Engineer: The site on azurin from Methylobacillus flagellatus is a patch rich in methionine and phenylalanine, with a few polar groups among them. How does a small helical binder cover such a greasy surface and satisfy those groups too?

The target sequence is ASNCEVNVSAGDSMAFNTRSIDIPKSCKEFTVNFAHTGTASKAGMGHNWVLARSADVNDLAKAGVEAGIDKNFIPPNDPRVLAYTPLVGGGEKTSVTFKPSILKDGESYSFYCSFAFHSFMMRGTVKLVD

The starting minibinder is MPTFKSEEERFKWLADTYSRVAVRLDARLEASTSPRERERLLRRLGRAVMLGHNLYLNYVREAQ

Here is the predicted structure of the unmutated complex.
């Protein structure tokens, strides 16, 4: 894989395989490949990868519960959601590609899972690096 | 625990309660440098999150 792409996974233990992602500033596009490594269903233990400013995560997660599973627990058309993958269940894979230029130096960014309550444990940092 | 008039009211109260517990535990984790304390806080956070997770699943199953 190139340095403009990363593999992230989470399984039935409700944990991402990493707590931080560095994105080189040289990347014009960055891809997150996300895999659910467990066996539980999307409805029972679904996971996704959502990018937002760190300060927005708790409010976005709350709005996501209200949006429901049919919307991937993502509030529709919310500009605070910077990038996201669909929700996936065990054995499934997905991906998202976005432009790192949407991120600003000196600001704090996080990735999290939007499934109800998961973001309190399923969260990590995203940073632009040289 | 209060008496609730509906499953929706119960869900909202408990969800808010578990969320506040999780926020408080996360804040304590950010402030802690003790490995043993951090381990205890992480177990409590995991339990609070799982309680919220199961609360949600039960609520959607019963909400028709």
């Amino acid at each position: 894989a190139s340095n403009c792409e990363v593999n992230v996974s989470a399984g039935d233990s409700m944990a991402f395989n990493t707590r931080s992602i560095d994105i080189p500033k040289s990347c014009k596009e960055f891809t997150v490949n996300f895999a659910h490594t467990g066996t539980a269903s999307k409805a029972g233990m679904g996971h996704n990868w959502v990018l937002a400013r760190s300060a927005d995560v708790n409010d976005l997660a709350k709005a996501g519960v209200e949006a429901g599973i049919d919307k991937n627990f993502i509030p529709p058309n919310d500009p605070r959601v910077l990038a996201y993958t669909p929700l996936v269940g065990g054995g499934e894979k997905t991906s998202v590609t976005f432009k790192p230029s949407i991120l600003k130096d000196g600001e704090s960014y996080s990735f999290y899972c939007s499934f109800a309550f998961h973001s309190f444990m399923m969260r990590g940092t995203v940073k632009l690096v040289d | 625990m209060p008496t609730f008039k509906s499953e929706e009211e119960r869900f909202k109260w408990l969800a808010d309660t578990y969320s506040r517990v999780a926020v408080r535990l996360d804040a304590r984790l950010e402030a802690s440098t003790s490995p043993r304390e951090r381990e205890r806080l992480l177990r409590r956070l995991g339990r609070a999150v799982m309680l919220g997770h199961n609360l949600y699943l039960n609520y959607v199953r019963e909400a028709q």

Analyst: All structures and binding changes here come from computation, not from measurement. At the start, binder helix 1 lies against target Phe117 and Phe120, while helix 2 covers target Met14, Met121 and Phe115, among others.

Engineer: What does Val23→Phe/Gly52→Ile do?

Analyst: Computed binding goes down. On helix 1, Phe23 keeps target Phe120 and adds Asn58; on helix 2, Ile52 meets target Phe117, which glycine only grazed. But binder Val49, Tyr56 and Leu57 lose target Met14, Val65 and Phe115, respectively. Added bulk may displace helix 2, though neither substitution can be blamed alone.

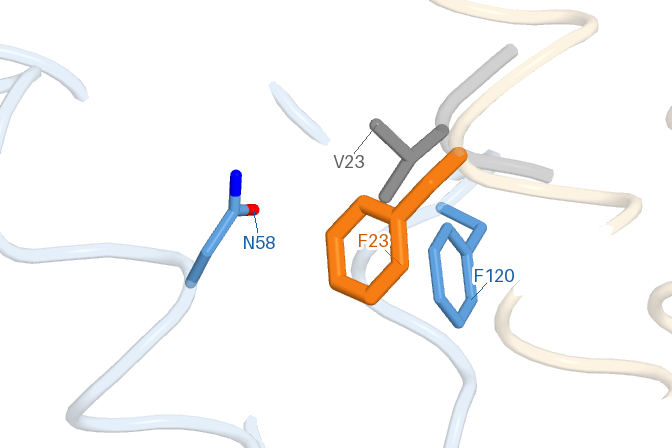
Val23→Phe beside target Asn58 and Phe120, with the old side chain gray, the new one orange and target residues blue. Throughout, dashed lines are the polar contacts of just the one model drawn; the text counts only contacts that most of the models share.

Engineer: And His53→Trp, on helix 2?

Analyst: It is predicted to be severely damaging. Histidine nestles among target Met14, Met45, Phe115 and His118, hydrogen-bonding to His118 and the Gly44 backbone. With tryptophan, the binder has no reliable placement. The larger ring probably cannot fit while preserving those bonds.

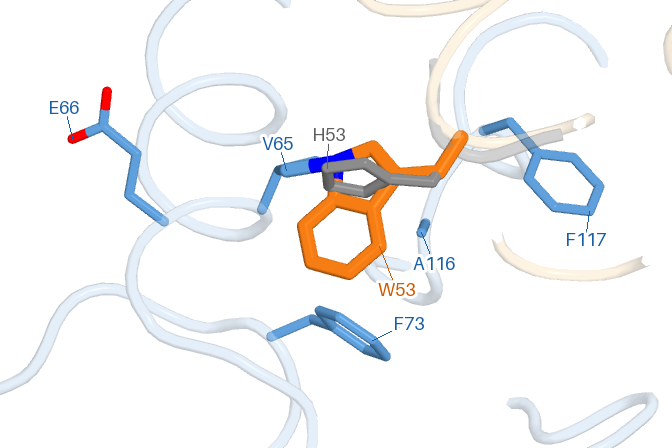
His53→Trp, with the old binder overlaid on the new pose, near target Val65, Glu66, Phe73, Ala116 and Phe117.

Engineer: How does Leu45→Tyr fare?

Analyst: The calculation disfavors it. This helix 2 leucine rests on target Met121, whereas tyrosine moves to Phe120 and hydrogen-bonds to its backbone. Despite gains elsewhere, binder Val49 loses target Met14 and binder Tyr56 loses target Val65. The new bond apparently fails to repay the disturbed packing.

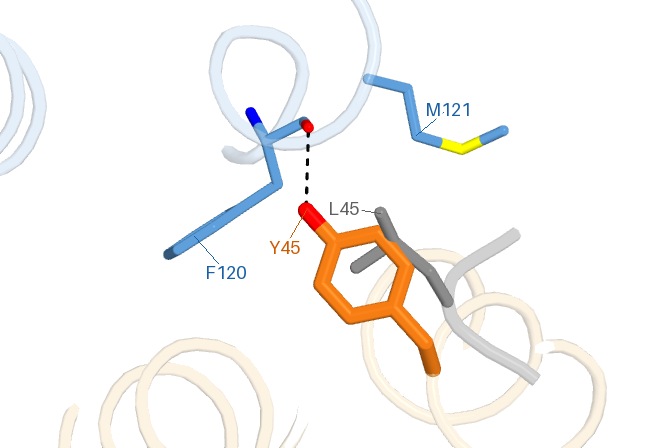
Leu45→Tyr with target Phe120 and Met121.

Engineer: What about Val23→Leu?

Analyst: Computed binding goes up slightly, making this variant the current lead. Both side chains touch target Phe120, so the contacts offer no clear explanation. Leucine's longer reach may suit the ring a little better.

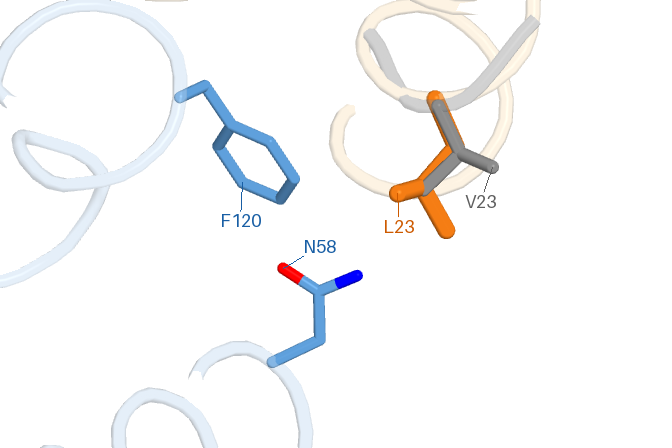
Val23→Leu with target Asn58 and Phe120.

Engineer: And Lys12→Tyr, on helix 1?

Analyst: By the model, it is less likely to bind than the current lead. Lysine has no lasting target contact and tyrosine merely brushes target Glu66, which leaves the decline unexplained.

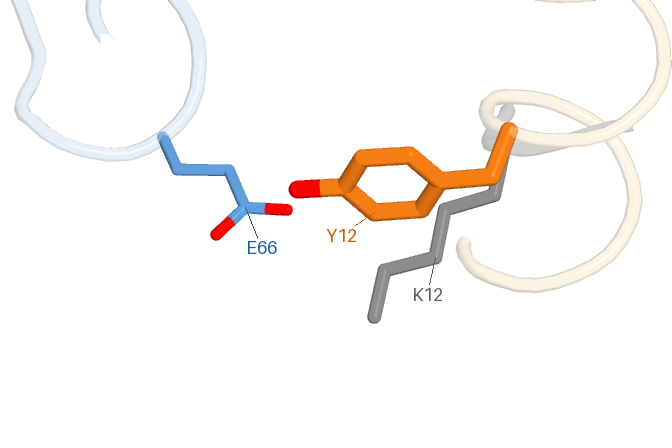
Lys12→Tyr with target Glu66.

Engineer: What happens with Gly46→Ala/Val49→Ala, on helix 2?

Analyst: The pair is favored by the calculation and joins the current lead. Ala46 settles against target Met121, which glycine hardly reached, while Ala49 only skims target Met14, Phe117 and Met121, where valine sat firmly. Contacts shift elsewhere too: binder Leu42 replaces Leu45 on target Met121, and binder Tyr18 replaces Leu23 on target Phe120. A smaller residue 49 may let the helix seat better, but the substitutions are not separated here.

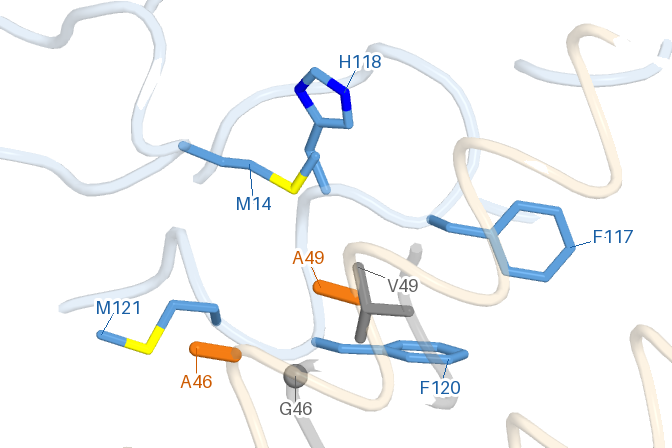
Gly46→Ala/Val49→Ala with target Met14, Phe117, His118, Phe120 and Met121.

Engineer: And Ala49→Leu?

Analyst: Computed binding drops sharply. Alanine lightly touches target Met14, Phe117, His118, Phe120 and Met121, while leucine yields no trustworthy bound arrangement. I infer a cramped space that accepts alanine or valine but not leucine.

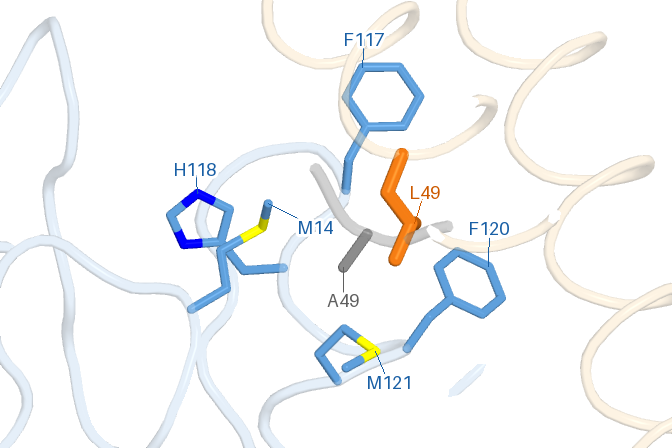
Ala49→Leu with target Met14, Phe117, His118, Phe120 and Met121.

Engineer: What comes of Ser19→Glu/Leu51→Ala?

Analyst: It is predicted to be tolerated, without gain, so the current lead stands. On helix 1, residue 19 trades target Phe120 for a salt bridge to Lys62. Binder residue 51 has no persistent target contact either way. Hydrophobic contacts elsewhere are both gained and lost, perhaps evening things out.

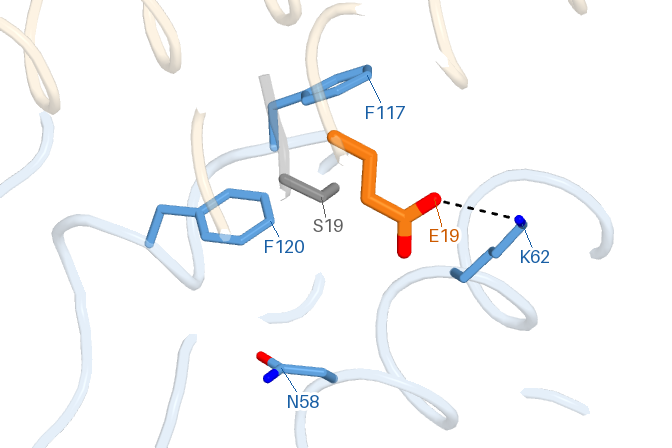
Ser19→Glu with target Asn58, Lys62, Phe117 and Phe120.

Engineer: And Ser19→Glu/Leu55→His?

Analyst: This variant is predicted to be advantageous and becomes the current lead. Glu19 pairs its negative charge with target Lys62 and now also lies against Phe117. On helix 2, His55 gives up leucine's faint touch on that ring. Binder Leu23, Leu45 and Leu57 regain target Phe120, Met121 and Gly44, respectively, as some other contacts fade. Since the previous variant has the same salt bridge without benefit, the credit stays with the pair.

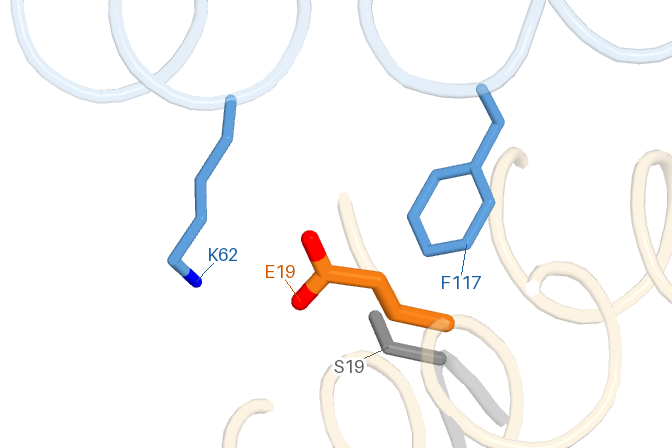
Ser19→Glu, with the old binder overlaid on the new pose, near target Lys62 and Phe117.

Engineer: What does Ala15→Leu do, on helix 1?

Analyst: The calculation strongly disfavors it. Alanine sits on target Phe117, and leucine reaches Lys62 and Val65 as well. However, binder Glu19 loses target Phe117, and binder Leu23 and Leu45 both lose target Phe120. The larger side chain may lever the binder off those rings.

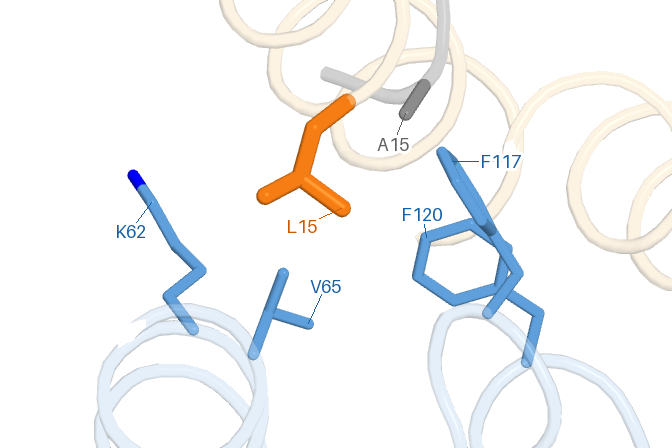
Ala15→Leu, with the old binder overlaid on the new pose, near target Lys62, Val65, Phe117 and Phe120.

Engineer: How about Ala22→Leu/Ala46→Gly?

Analyst: Computed binding is about level, and neither is kept. On helix 1, Leu22 holds target Phe120 and adds Phe117, while Gly46 nearly lets go of target Met121. The effects may cancel, or both may be small.

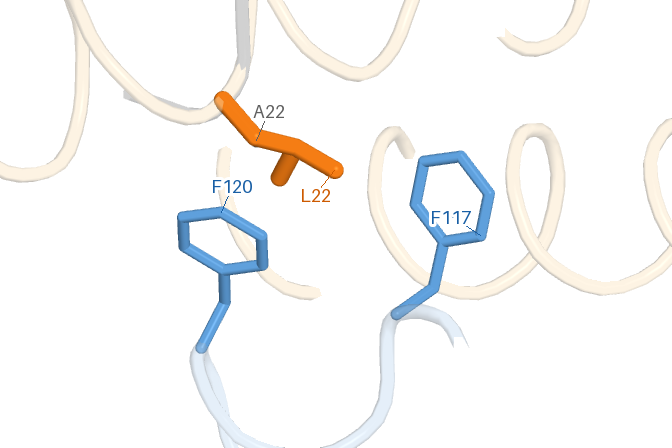
Ala22→Leu with target Phe117 and Phe120.

Engineer: And Glu9→Ala/Val21→Arg?

Analyst: They are predicted to be harmless but no help, so the current lead stays. Neither helix 1 position steadily engages the target before or after, which may explain why the altered charge matters little.

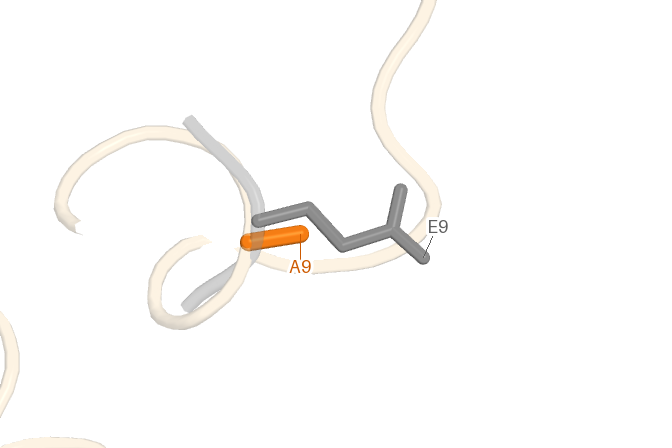
Glu9→Ala, with no target residue near enough to draw.

Engineer: What about Tyr18→Phe?

Analyst: The variant is about as likely to bind, by the model, and is not adopted. Either ring on helix 1 just grazes target Phe117, so the hydroxyl seems dispensable.

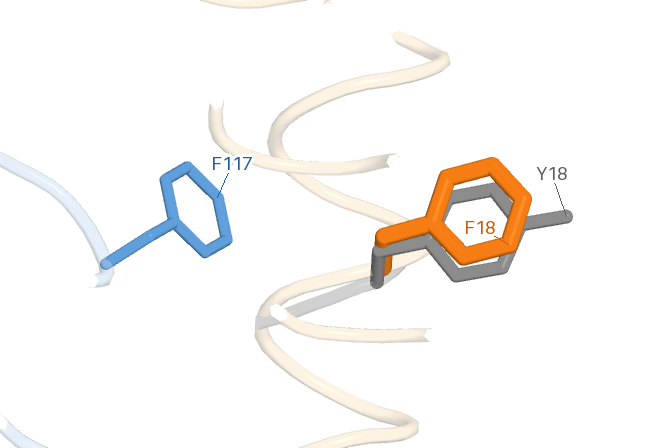
Tyr18→Phe with target Phe117.

Engineer: How does Leu51→Ala/Arg61→Lys compare?

Analyst: The calculation has no real preference, leaving the current lead in place. Both helix 2 positions lack a stable target partner with either side chain.

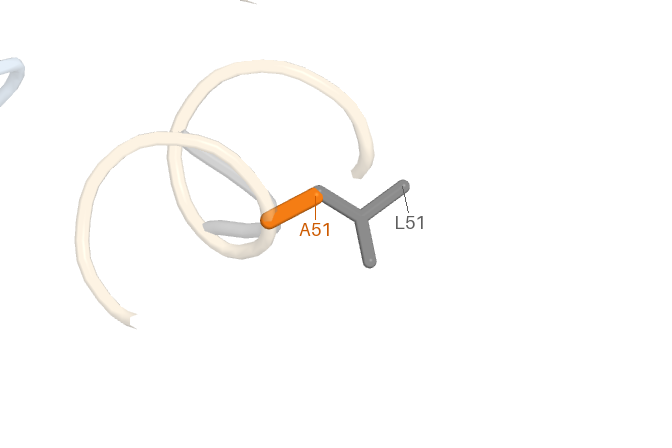
Leu51→Ala, with no target residue within drawing range.

Engineer: And Tyr18→Phe/Ala22→Val?

Analyst: Computed binding hardly moves, and the pair is not carried forward. Phe18 and Val22 both lean on target Phe117, with Val22 retaining Phe120, but binder Ala15 loses Phe117. Coverage of that ring seems merely redistributed.

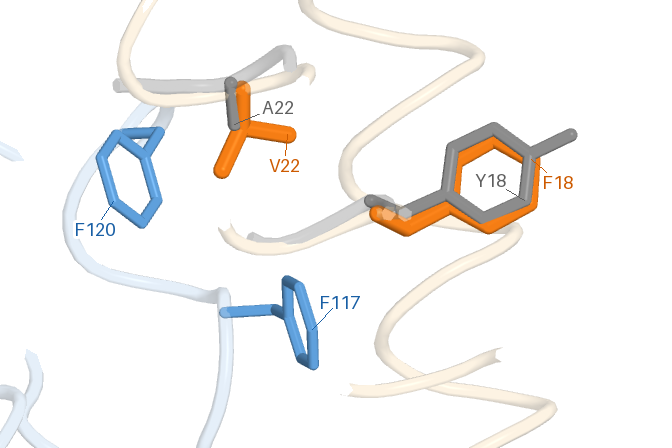
Tyr18→Phe/Ala22→Val with target Phe117 and Phe120.

Engineer: Which design comes out best overall?

Analyst: The one carrying Ser19→Glu/Val23→Leu/Gly46→Ala/Val49→Ala/Leu55→His. Its computed binding is far above the starting design's, and its interface is modelled with confidence.

Its sequence is MPTFKSEEERFKWLADTYERVALRLDARLEASTSPRERERLLRRLARAAMLGHNHYLNYVREAQ

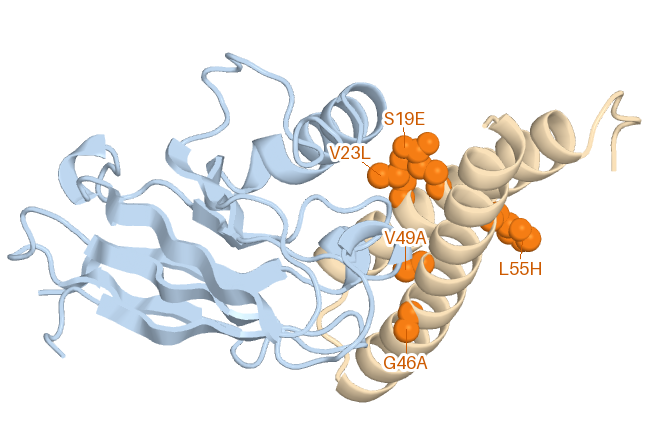
The final complex, with the target pale blue, the binder pale orange and side chains that differ from the start as orange spheres.

Engineer: So what does this target want from a binder?

Analyst: On helix 2, the predictions favor histidine at 53, hydrogen-bonded to target His118 and the Gly44 backbone, amid hydrophobic packing. Binder Leu45 and Ala46 cover target Met121, Met50 meets target Met14, Tyr56 lies on target Val65 and Phe73, and Leu57 on target Phe115. Position 49 appears best kept small.

On helix 1, they favor a small Ala15 against target Phe117 and aliphatic side chains at 22 and 23 against target Phe120. Binder Asp26 hydrogen-bonds to target Asn58, and Glu19, favored together with His55, pairs with target Lys62.

They disfavor leucine at 15 or 49 and tryptophan at 53 most strongly, and also tyrosine at 12 or 45 and Phe23 combined with Ile52. In these models, added bulk tends not to pay when its new contacts displace existing ones.